# Designing an antibody Fv against a Prevotella helicase associated domain-containing protein

Target, a helicase associated domain-containing protein from unclassified Prevotella (possibly a single domain of it): MFSSEAMTQDEAWKKNYDEVMSFITENGRNLSKYNLEERRLYTWLKHNRKQMNQGLLKPEREVRFRELLAMAEQYKRKNQYE

Starting Fv, with VH and VL each numbered sequentially: VH: EVQLVESGGGLVQPGGSLRLSCAASEFDISIYSMSWVRQAPGKGLEWVSVIFVLGSTDYADSVKGRFTISRDNSKNTLYLQMNSLRAEDTGVYYCARDLMGIFVYWGQGTLVTVSS VL: DIQMTQSPSSLSASVGDRVTITCQASQDVDDDLNWYQQKPGKAPKLLIFDTDTLMTGVPSRFSASGSGTDFTFTISSLQPEDIATYYCHQSQRYPLTFGQGTRLEIK

Predicted starting complex, target first:
């Protein structure tokens, strides 16, 4: 078929998931829309969160995405390191 | 459908204690952050507390040190232990499923009245 | 902490009117600004999240816009069932904070 050199939609989704997860864990902070180097991943994250809130995210993606969000919300907390 | 049902509200004197419960159905409470939001009679909404998926907690300054949020995953139930209650704690208490701070699902609330 | 200021506190309008409510944050909240509708005796209902994204099933007469600190909520043609109190809410950072509310009535 066409897939030997091209990424499927699921593979592309997983690649972005892995990049976002790595960014947040390695940098100890969330993505910023004000940083152009981060904008692509920020946009991907925002798009998937909207799909999840609207009930449109594939179930298997929802499970993984929820795990990513649980990790990311640590950096929204007022007293995370106190 | 996702449902959240609060209970445990009532009339209590200042300095007293009360424990609120929020029974969740149609989803697993252990995999979502959960928040309590309150509303004084005729007033606006005030976020009170959150318990995150990973177990850490946070509180509004107005209740910190007096309120404790917790959950029992085996009972699929969220709790709010309220101690040293004050008149300004009077209001309807809602539990809500919290996704990055956004509340799509809410309970119908339970009334807490703190009055001498 | 981020303070949220809504304007006006109350509003009276006729069926078919365009209604606009504003919300100002004391600090930049990015696009993490949400709008809830609450009818008497009921829990709030999320209408719009992330500044301008409508929840599934919300009528298209509802819309919102803004960025950073200044946000607007609009009902293009007021209907009788839109009588409620409306709240803006920032989800950028805990403690999460709401505007004081705008009570909307039919004239």
């Amino acid at each position: 078929m066409f897939s030997s050199e091209a990424m499927t939609q699921d593979e592309a989704w997983k690649k972005n998931y892995d990049e976002v997860m790595s960014f947040i864990t390695e940098n100890g902070r969330n993505l910023s829309k004000y940083n152009l180097e981060e904008r692509r991943l920020y946009t991907w994250l925002k798009h998937n969160r909207k799909q999840m809130n609207q009930g449109l995210l594939k179930p298997e993606r929802e499970v993984r995405f929820r795990e990513l969000l649980a990790m990311a919300e640590q950096y929204k907390r007022k007293n995370q390191y106190e | 459908e996702v449902q959240l049902v609060e209970s445990g509200g009532g009339l209590v004197q200042p300095g007293g204690s009360l424990r609120l419960s929020c029974a969740a159905s149609e989803f697993d409470i252990s995999i979502y952050s959960m928040s309590w939001v309150r509303q004084a009679p005729g007033k606006g909404l005030e976020w009170v507390s959150v318990i995150f998926v990973l177990g850490s907690t946070d509180y509004a300054d107005s209740v910190k040190g007096r309120f404790t949020i917790s959950r029992d995953n085996s009972k699929n139930t969220l709790y709010l232990q309220m101690n040293s209650l004050r008149a300004e704690d009077t209001g309807v208490y809602y539990c809500a499923r919290d996704l990055m701070g956004i509340f799509v699902y809410w309970g119908q609330g339970t009334l807490v009245t703190v009055s001498s | 902490d981020i303070q949220m200021t809504q304007s006006p506190s109350s509003l009276s309008a006729s069926v078919g009117d365009r209604v606009t409510i504003t919300c100002q944050a004391s600090q930049d909240v990015d696009d993490d600004l949400n709008w809830y509708q609450q009818k008497p005796g009921k829990a709030p209902k999320l209408l719009i999240f992330d500044t301008d994204t409508l929840m599934t099933g919300v009528p298209s007469r509802f819309s919102a816009s803004g960025s950073g600190t200044d946000f607007t909520f609009t009902i293009s043609s007021l209907q009788p069932e839109d009588i409620a109190t409306y709240y803006c809410h920032q989800s950028q950072r805990y403690p999460l904070t709401f505007g004081q509310g705008t009570r909307l009535e039919i004239k």

All structures and binding outcomes here are predictions from modeling, not measurements.

## Step 1: VH S33G/VL S91G

VH S33 in CDR-H1 hydrogen-bonds to target E73, and VL S91 in CDR-L3 makes a backbone hydrogen bond with target K76. With both mutated to glycine, predicted binding is weaker, so the starting design remains the current lead.

The variant cannot be placed reliably on the target. Losing the VH S33 hydroxyl or loosening either loop could be responsible.

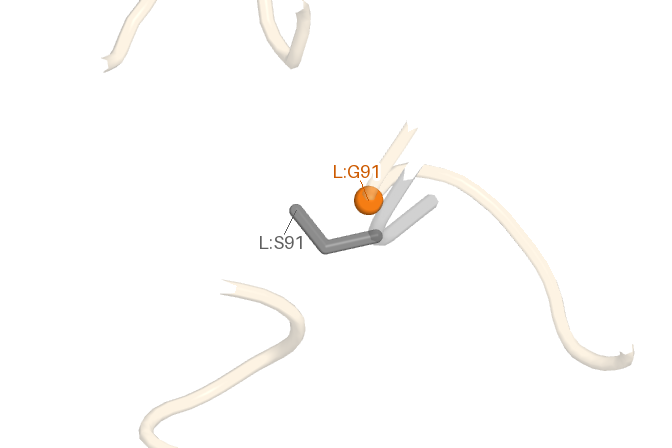
VL S91G, with no target residue near enough to draw; close-ups show the old side chain in gray, the new one in orange and target residues in blue. In every panel, a dashed line is a polar contact in that particular model; the description keeps to bonds found in a majority of the models.

## Step 2: VH Y32G

VH Y32 in CDR-H1 rests against target R66. Glycine here makes predicted binding much weaker, and the mutation is dropped.

Again the model finds no dependable binding orientation. The ring probably provides a broad surface for the arginine and may also brace the loop, neither of which glycine can do.

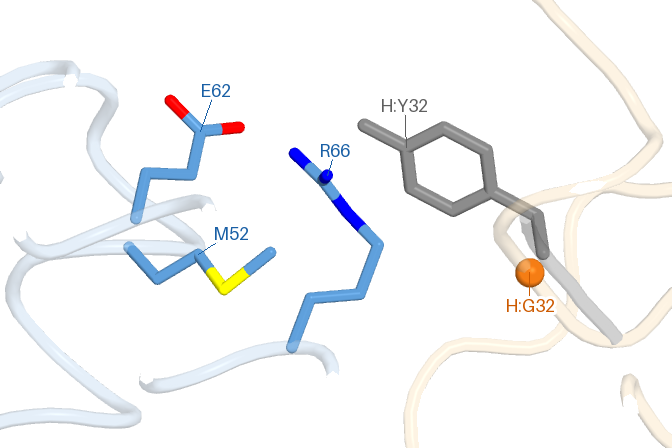
VH Y32G, overlaid on the earlier design's pose, with target M52, E62 and R66.

## Step 3: VH F52L

VH F52 in CDR-H2 lies against target E73 and R77. Predicted binding is stronger with leucine, and this variant becomes the current lead.

VH L52 keeps both contacts and also reaches target Q74, which gains a hydrogen bond from VH S56. Farther away, VL D28 settles against target Y34, while VL D32 loses its salt bridge to target K76. A smaller, more flexible hydrophobic group may fit between these long helical side chains better than a rigid ring.

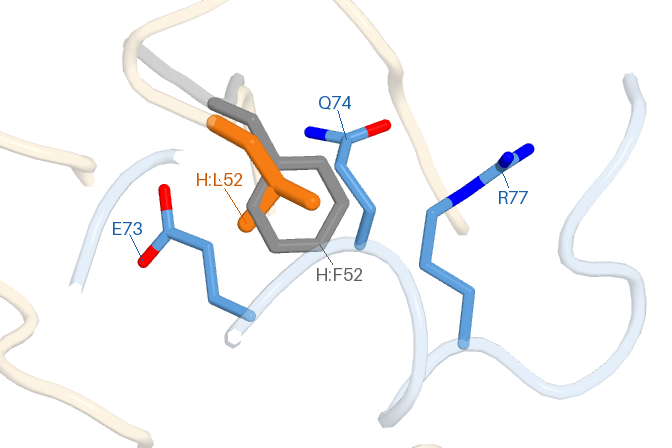
VH F52L with target E73, Q74 and R77.

## Step 4: VL T53V/R93P

In the current lead, VL T53 in CDR-L2 contacts target K50, and VL R93 in CDR-L3 only grazes target K76. The double mutant has weaker predicted binding and is set aside.

Both new residues keep those contacts. VL D30 gains a salt bridge to target K33, but VL D28 leaves target Y34 and VH D58 loses its hydrogen bond to the backbone of target K78. Proline may distort CDR-L3, or valine may be a poor neighbor for a charged lysine.

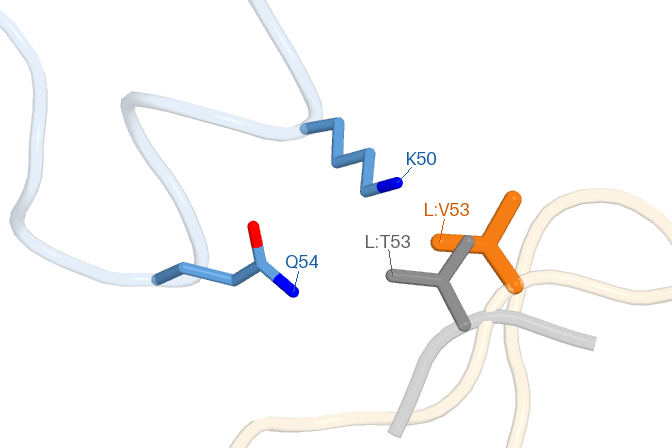
VL T53V with target K50 and Q54.

## Step 5: VH S33K/V104E

VH S33 hydrogen-bonds to target E73, while VH V104 in CDR-H3 has only a marginal contact with target N53. Placing charges at both positions gives much weaker predicted binding, and neither mutation is kept.

No trustworthy complex emerges. Lysine could in principle pair with target E73, but it may be too long for a site that accommodates serine. The new glutamate could also disturb CDR-H3.

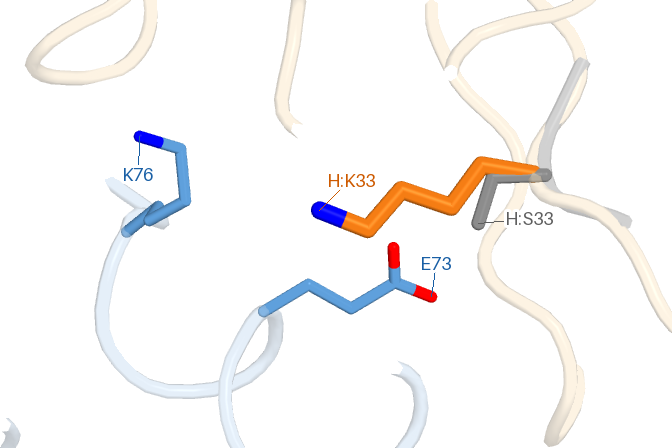
VH S33K, overlaid on the earlier design's pose, with target E73 and K76.

## Step 6: VH I31D/L99V

VH I31 in CDR-H1 leans on target R66, and VH L99 in CDR-H3 contacts target M52 and L69. Together the mutations make predicted binding stronger, and both enter the current lead.

VH D31 stays against target R66 and adds a salt bridge to it. VH V99 keeps target M52 and trades L69 for R49. Charge pairing and a more compact hydrophobic fit are both plausible explanations, and this step cannot separate them.

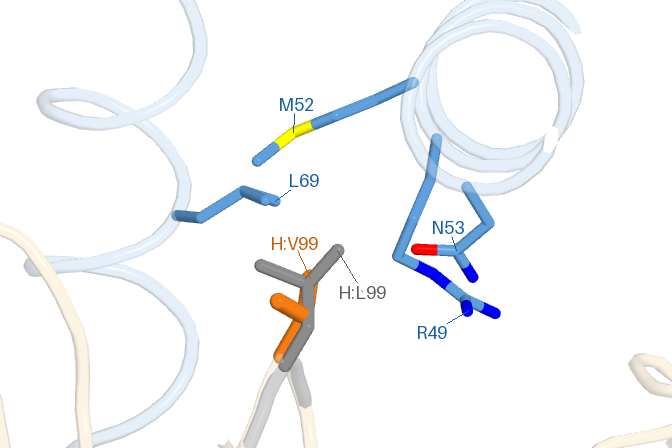
VH L99V with target R49, M52, N53 and L69.

## Step 7: VL S91H

VL S91 makes a backbone hydrogen bond with target K76. Histidine gives weaker predicted binding, so serine stays.

That bond survives, and VH M100 gains its own backbone hydrogen bond with target K76. However, VL Q92 loses one, VL D50 stops resting against target K50, and VH S56 moves off target R77. The larger ring probably shifts its neighbors.

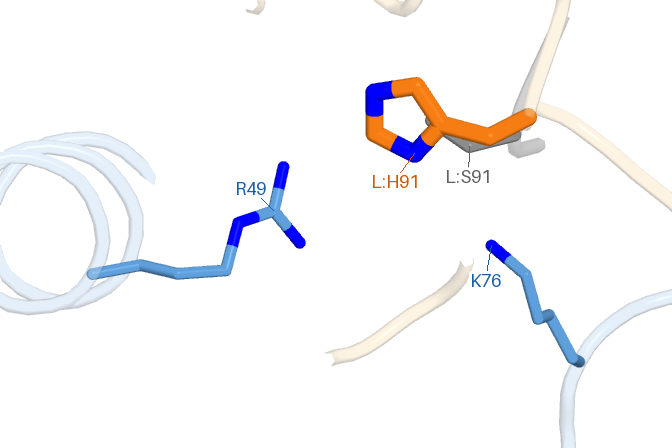
VL S91H with target R49 and K76.

## Step 8: VH D31I/VL D32L

VH D31 forms a salt bridge with target R66, and VL D32 in CDR-L1 forms salt bridges with target K46 and R49. With both aspartates replaced, predicted binding is stronger. The variant takes over as the current lead, returning VH position 31 to isoleucine.

VH I31 still lies against target R66, while VL L32 only brushes target K46, R49 and K76. Elsewhere, VH Y32 gains a hydrogen bond to target R66, VH D58 gains one to target Y81, and VH L54 meets target M71, although a few other VH contacts lapse. Burying a carboxylate costs hydration energy, so these salt bridges may have been worth less than the rearranged fit. Neither mutation can be credited alone.

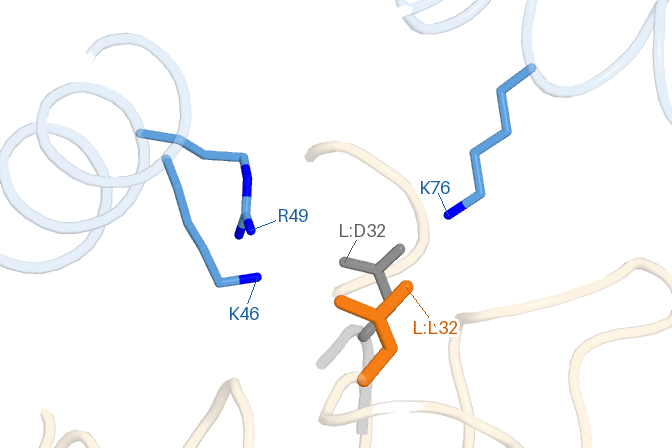
VL D32L with target K46, R49 and K76.

## Step 9: VH I31L/V99T

VH I31 contacts target R66, and VH V99 sits against target R49 and M52. Although both mutations are conservative in size, predicted binding is much weaker and the current lead stands.

VH L31 has no consistent contact with the target, and VH T99 retains only target M52. VH D58 also stops lying against target R77, which VH S56 now touches. Leucine's different branching may miss the arginine, while threonine brings a hydroxyl into a spot that seems to prefer hydrocarbon.

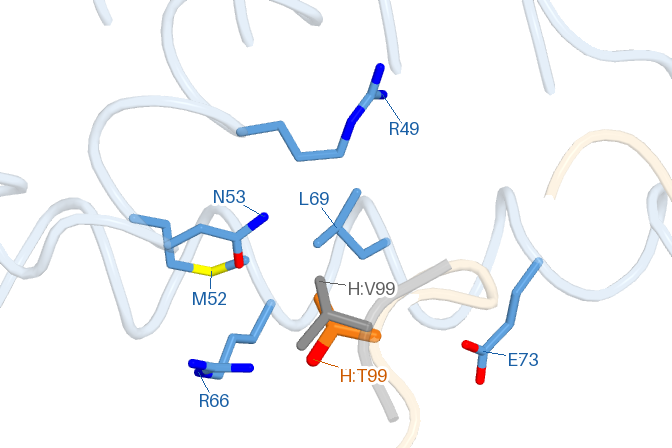
VH V99T with target R49, M52, N53, R66, L69 and E73.

## Step 10: VH V99H/VL R93E

VH V99 touches target R49 and M52, and VL R93 now lies along target Q80. This pair yields much weaker predicted binding and is discarded.

VH H99 exchanges its contacts for a hydrogen bond to target N53, and VL E93 leaves target Q80, only skimming K76. Some contacts form nearby, but VH Y32 loses its hydrogen bond to target R66 and VH L54 leaves target M71 and Q74. As in step 9, a polar residue at VH position 99 may fit poorly, though the charge reversal in VL could matter as much.

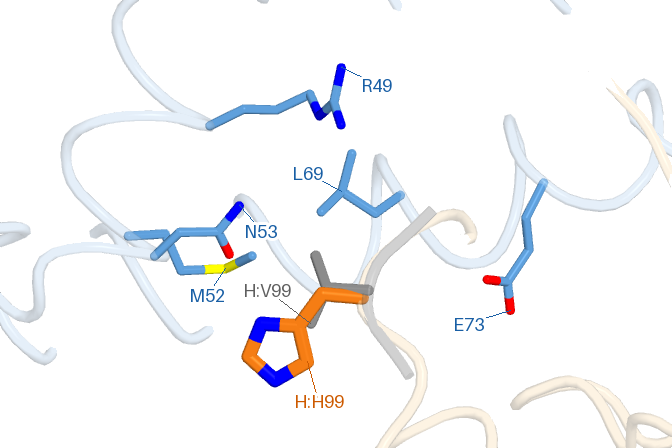
VH V99H with target R49, M52, N53, L69 and E73.

## Step 11: VL T53S

In the current lead, VL T53 hydrogen-bonds to target K50. Removing its methyl group makes predicted binding weaker, so threonine is retained.

VL S53 touches the lysine without the hydrogen bond, and VL D50 loses its contact with the same residue. Threonine's branch probably helps orient the hydroxyl. Needing both groups would also fit the valine result in step 4.

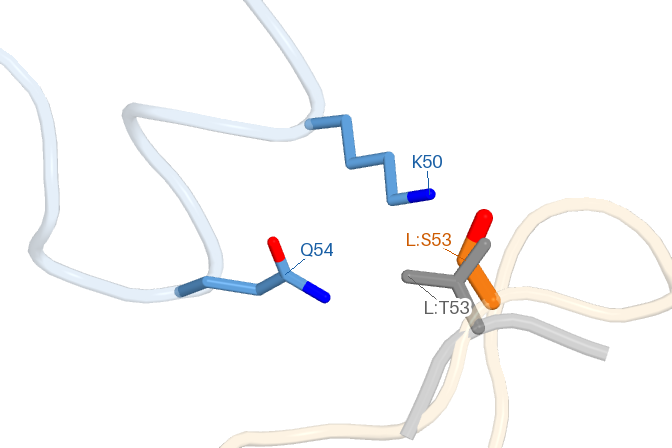
VL T53S with target K50 and Q54.

## Step 12: VL Q92R

VL Q92 in CDR-L3 is at the fringe of target K76. Predicted binding is weaker with arginine, which is not carried forward.

VL R92 makes a backbone hydrogen bond with target K76, but VH D58 loses its hold on target Y81 and VH L54 loses target M71. An extra positive charge beside a lysine may nudge the Fv out of its preferred position.

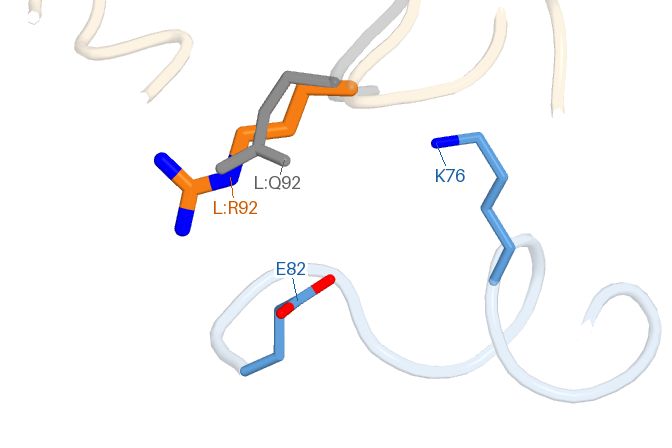
VL Q92R with target K76 and E82.

## Step 13: VH I31D/V104L

VH I31 rests against target R66, and VH V104 scarcely reaches target N53. The combination leaves predicted binding weaker, and the current lead is unchanged.

VH D31 restores the salt bridge to target R66, and VH L104 makes fuller contact with target N53. VL also gains contacts with target K46 and K76. In exchange, VH Y32 loses a hydrogen bond to target E62 and VH D58 leaves target Y81, losses that may outweigh the gains. Aspartate at VH position 31 has now appeared in both a stronger and a weaker variant, so its own effect is unresolved.

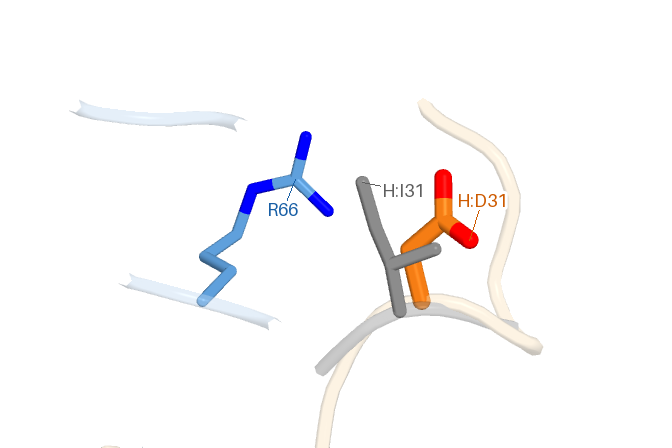
VH I31D with target R66.

## Step 14: VL R93Y

VL R93 lies along target Q80. Tyrosine in its place makes predicted binding much weaker, and arginine stays.

VL Y93 misses target Q80 and has only a glancing contact with K76. VH D58 again loses target Y81, and new contacts from VH V53 to target E73 and VL Y94 to target K76 do not appear to compensate. Arginine's flexible reach may help secure the target's C-terminal end, consistent with the glutamate variant in step 10.

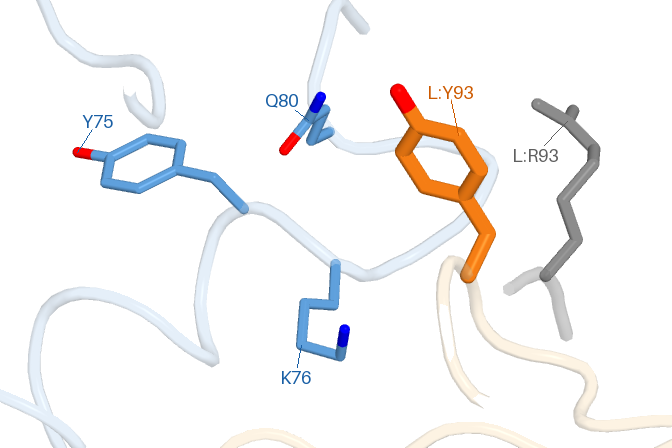
VL R93Y with target Y75, K76 and Q80.

## Step 15: VH I31P

VH I31 contacts target R66. The proline variant shows weaker predicted binding and is not adopted.

VH P31 keeps that contact and VL Y94 gains target K76, but VH L54 and D58 lose target M71 and Y81, respectively. Proline's constrained backbone may alter CDR-H1 enough to shift how CDR-H2 meets the target.

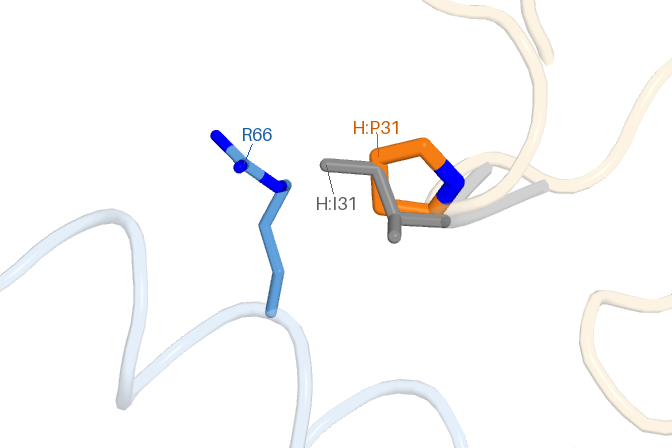
VH I31P with target R66.

## Step 16: VH D98N

VH D98 in CDR-H3 sits close to target E73, another negative charge. Neutralizing it with asparagine results in weaker predicted binding, so aspartate remains.

VH N98 just brushes target E73, and no other contact changes. The contacts do not explain this result, though the aspartate might support the loop's shape or suit the positive charge of the wider site.

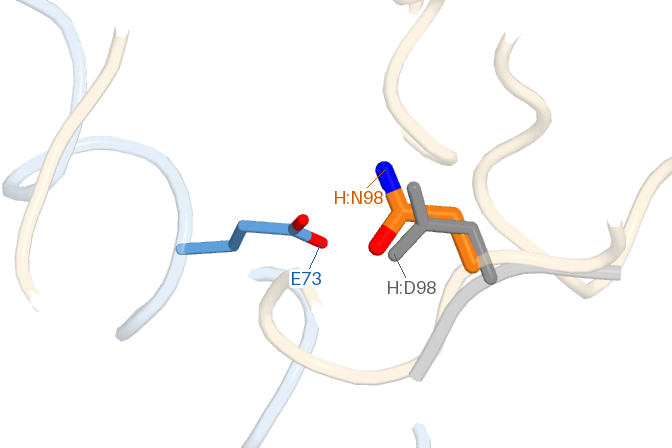
VH D98N with target E73.

## Step 17: VL Y94M

VL Y94 in CDR-L3 lies against target R77 and Y81 and makes a backbone hydrogen bond with target Q80. With methionine, predicted binding is weaker, and the current lead is kept.

VL M94 holds only target R77. That arginine gains a salt bridge with VH D98 but loses a backbone hydrogen bond with VH T57 and close contact with VH D58. VH L54 also leaves target M71. The aromatic ring probably organizes this corner of the interface in a way a flexible chain cannot.

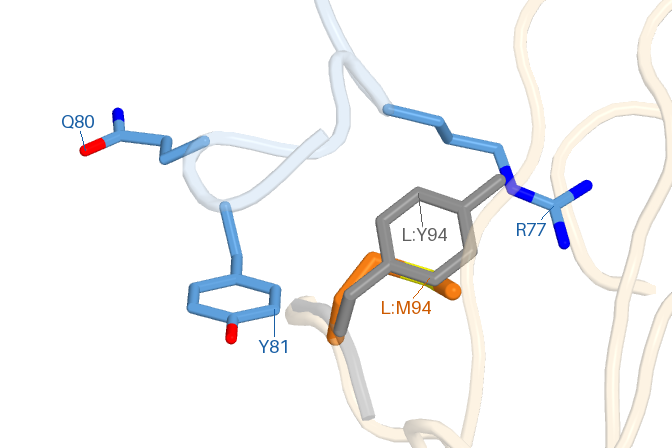
VL Y94M with target R77, Q80 and Y81.

## The resulting design and what the target prefers

The best design is the lead from step 8, which differs from the start by VH F52L/L99V and VL D32L. Its predicted binding is much stronger than that of the starting Fv, and its interface is modeled with confidence.

Final sequence: VH: EVQLVESGGGLVQPGGSLRLSCAASEFDISIYSMSWVRQAPGKGLEWVSVILVLGSTDYADSVKGRFTISRDNSKNTLYLQMNSLRAEDTGVYYCARDVMGIFVYWGQGTLVTVSS VL: DIQMTQSPSSLSASVGDRVTITCQASQDVDDLLNWYQQKPGKAPKLLIFDTDTLMTGVPSRFSASGSGTDFTFTISSLQPEDIATYYCHQSQRYPLTFGQGTRLEIK

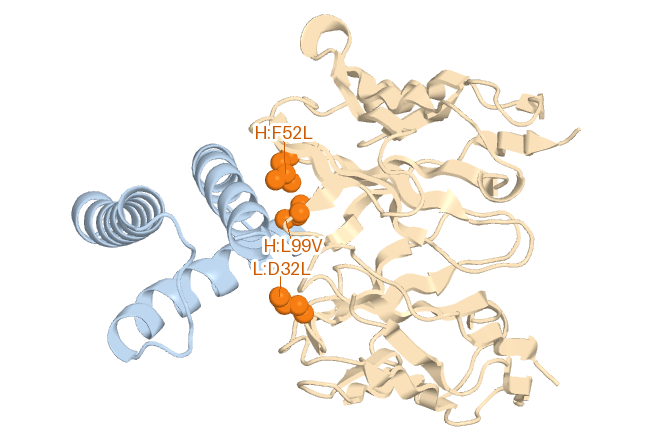
The final complex, with the target in pale blue, the Fv in pale orange and side chains that differ from the start as orange spheres.

The predictions favor a binder that fits closely along the target's helical stretch from E62 to R77. This calls for an aromatic residue at VH 32, where tyrosine meets target E62 and R66, and probably a small hydroxyl at VH 33 for target E73. Leucine suits VH 52, beside target E73 and R77, better than phenylalanine. VH V53, L54 and M100 add hydrophobic cover, while compact valine at VH 99 fits against target R49 and M52.

At the target's C-terminal end, the models favor VL R93 for target Q80 and VL Y94 for target R77 and Y81. VH D58 also engages target R77 and Y81, and its hydrogen bond to Y81 disappears in several variants with weaker predicted binding. On the target's basic patch, VL D30, D31 and D50 pair with target K33, K46 and R49, respectively, and VL T53 offers target K50 a well-oriented hydroxyl.

The predictions argue against glycine at VH 32, proline at VH 31, histidine at VL 91, arginine at VL 92 and, less certainly, polar residues at VH 99. They also caution against judging charges one pair at a time. The best design gives up salt bridges at VH 31 and VL 32, yet keeps VH D98 beside a like charge.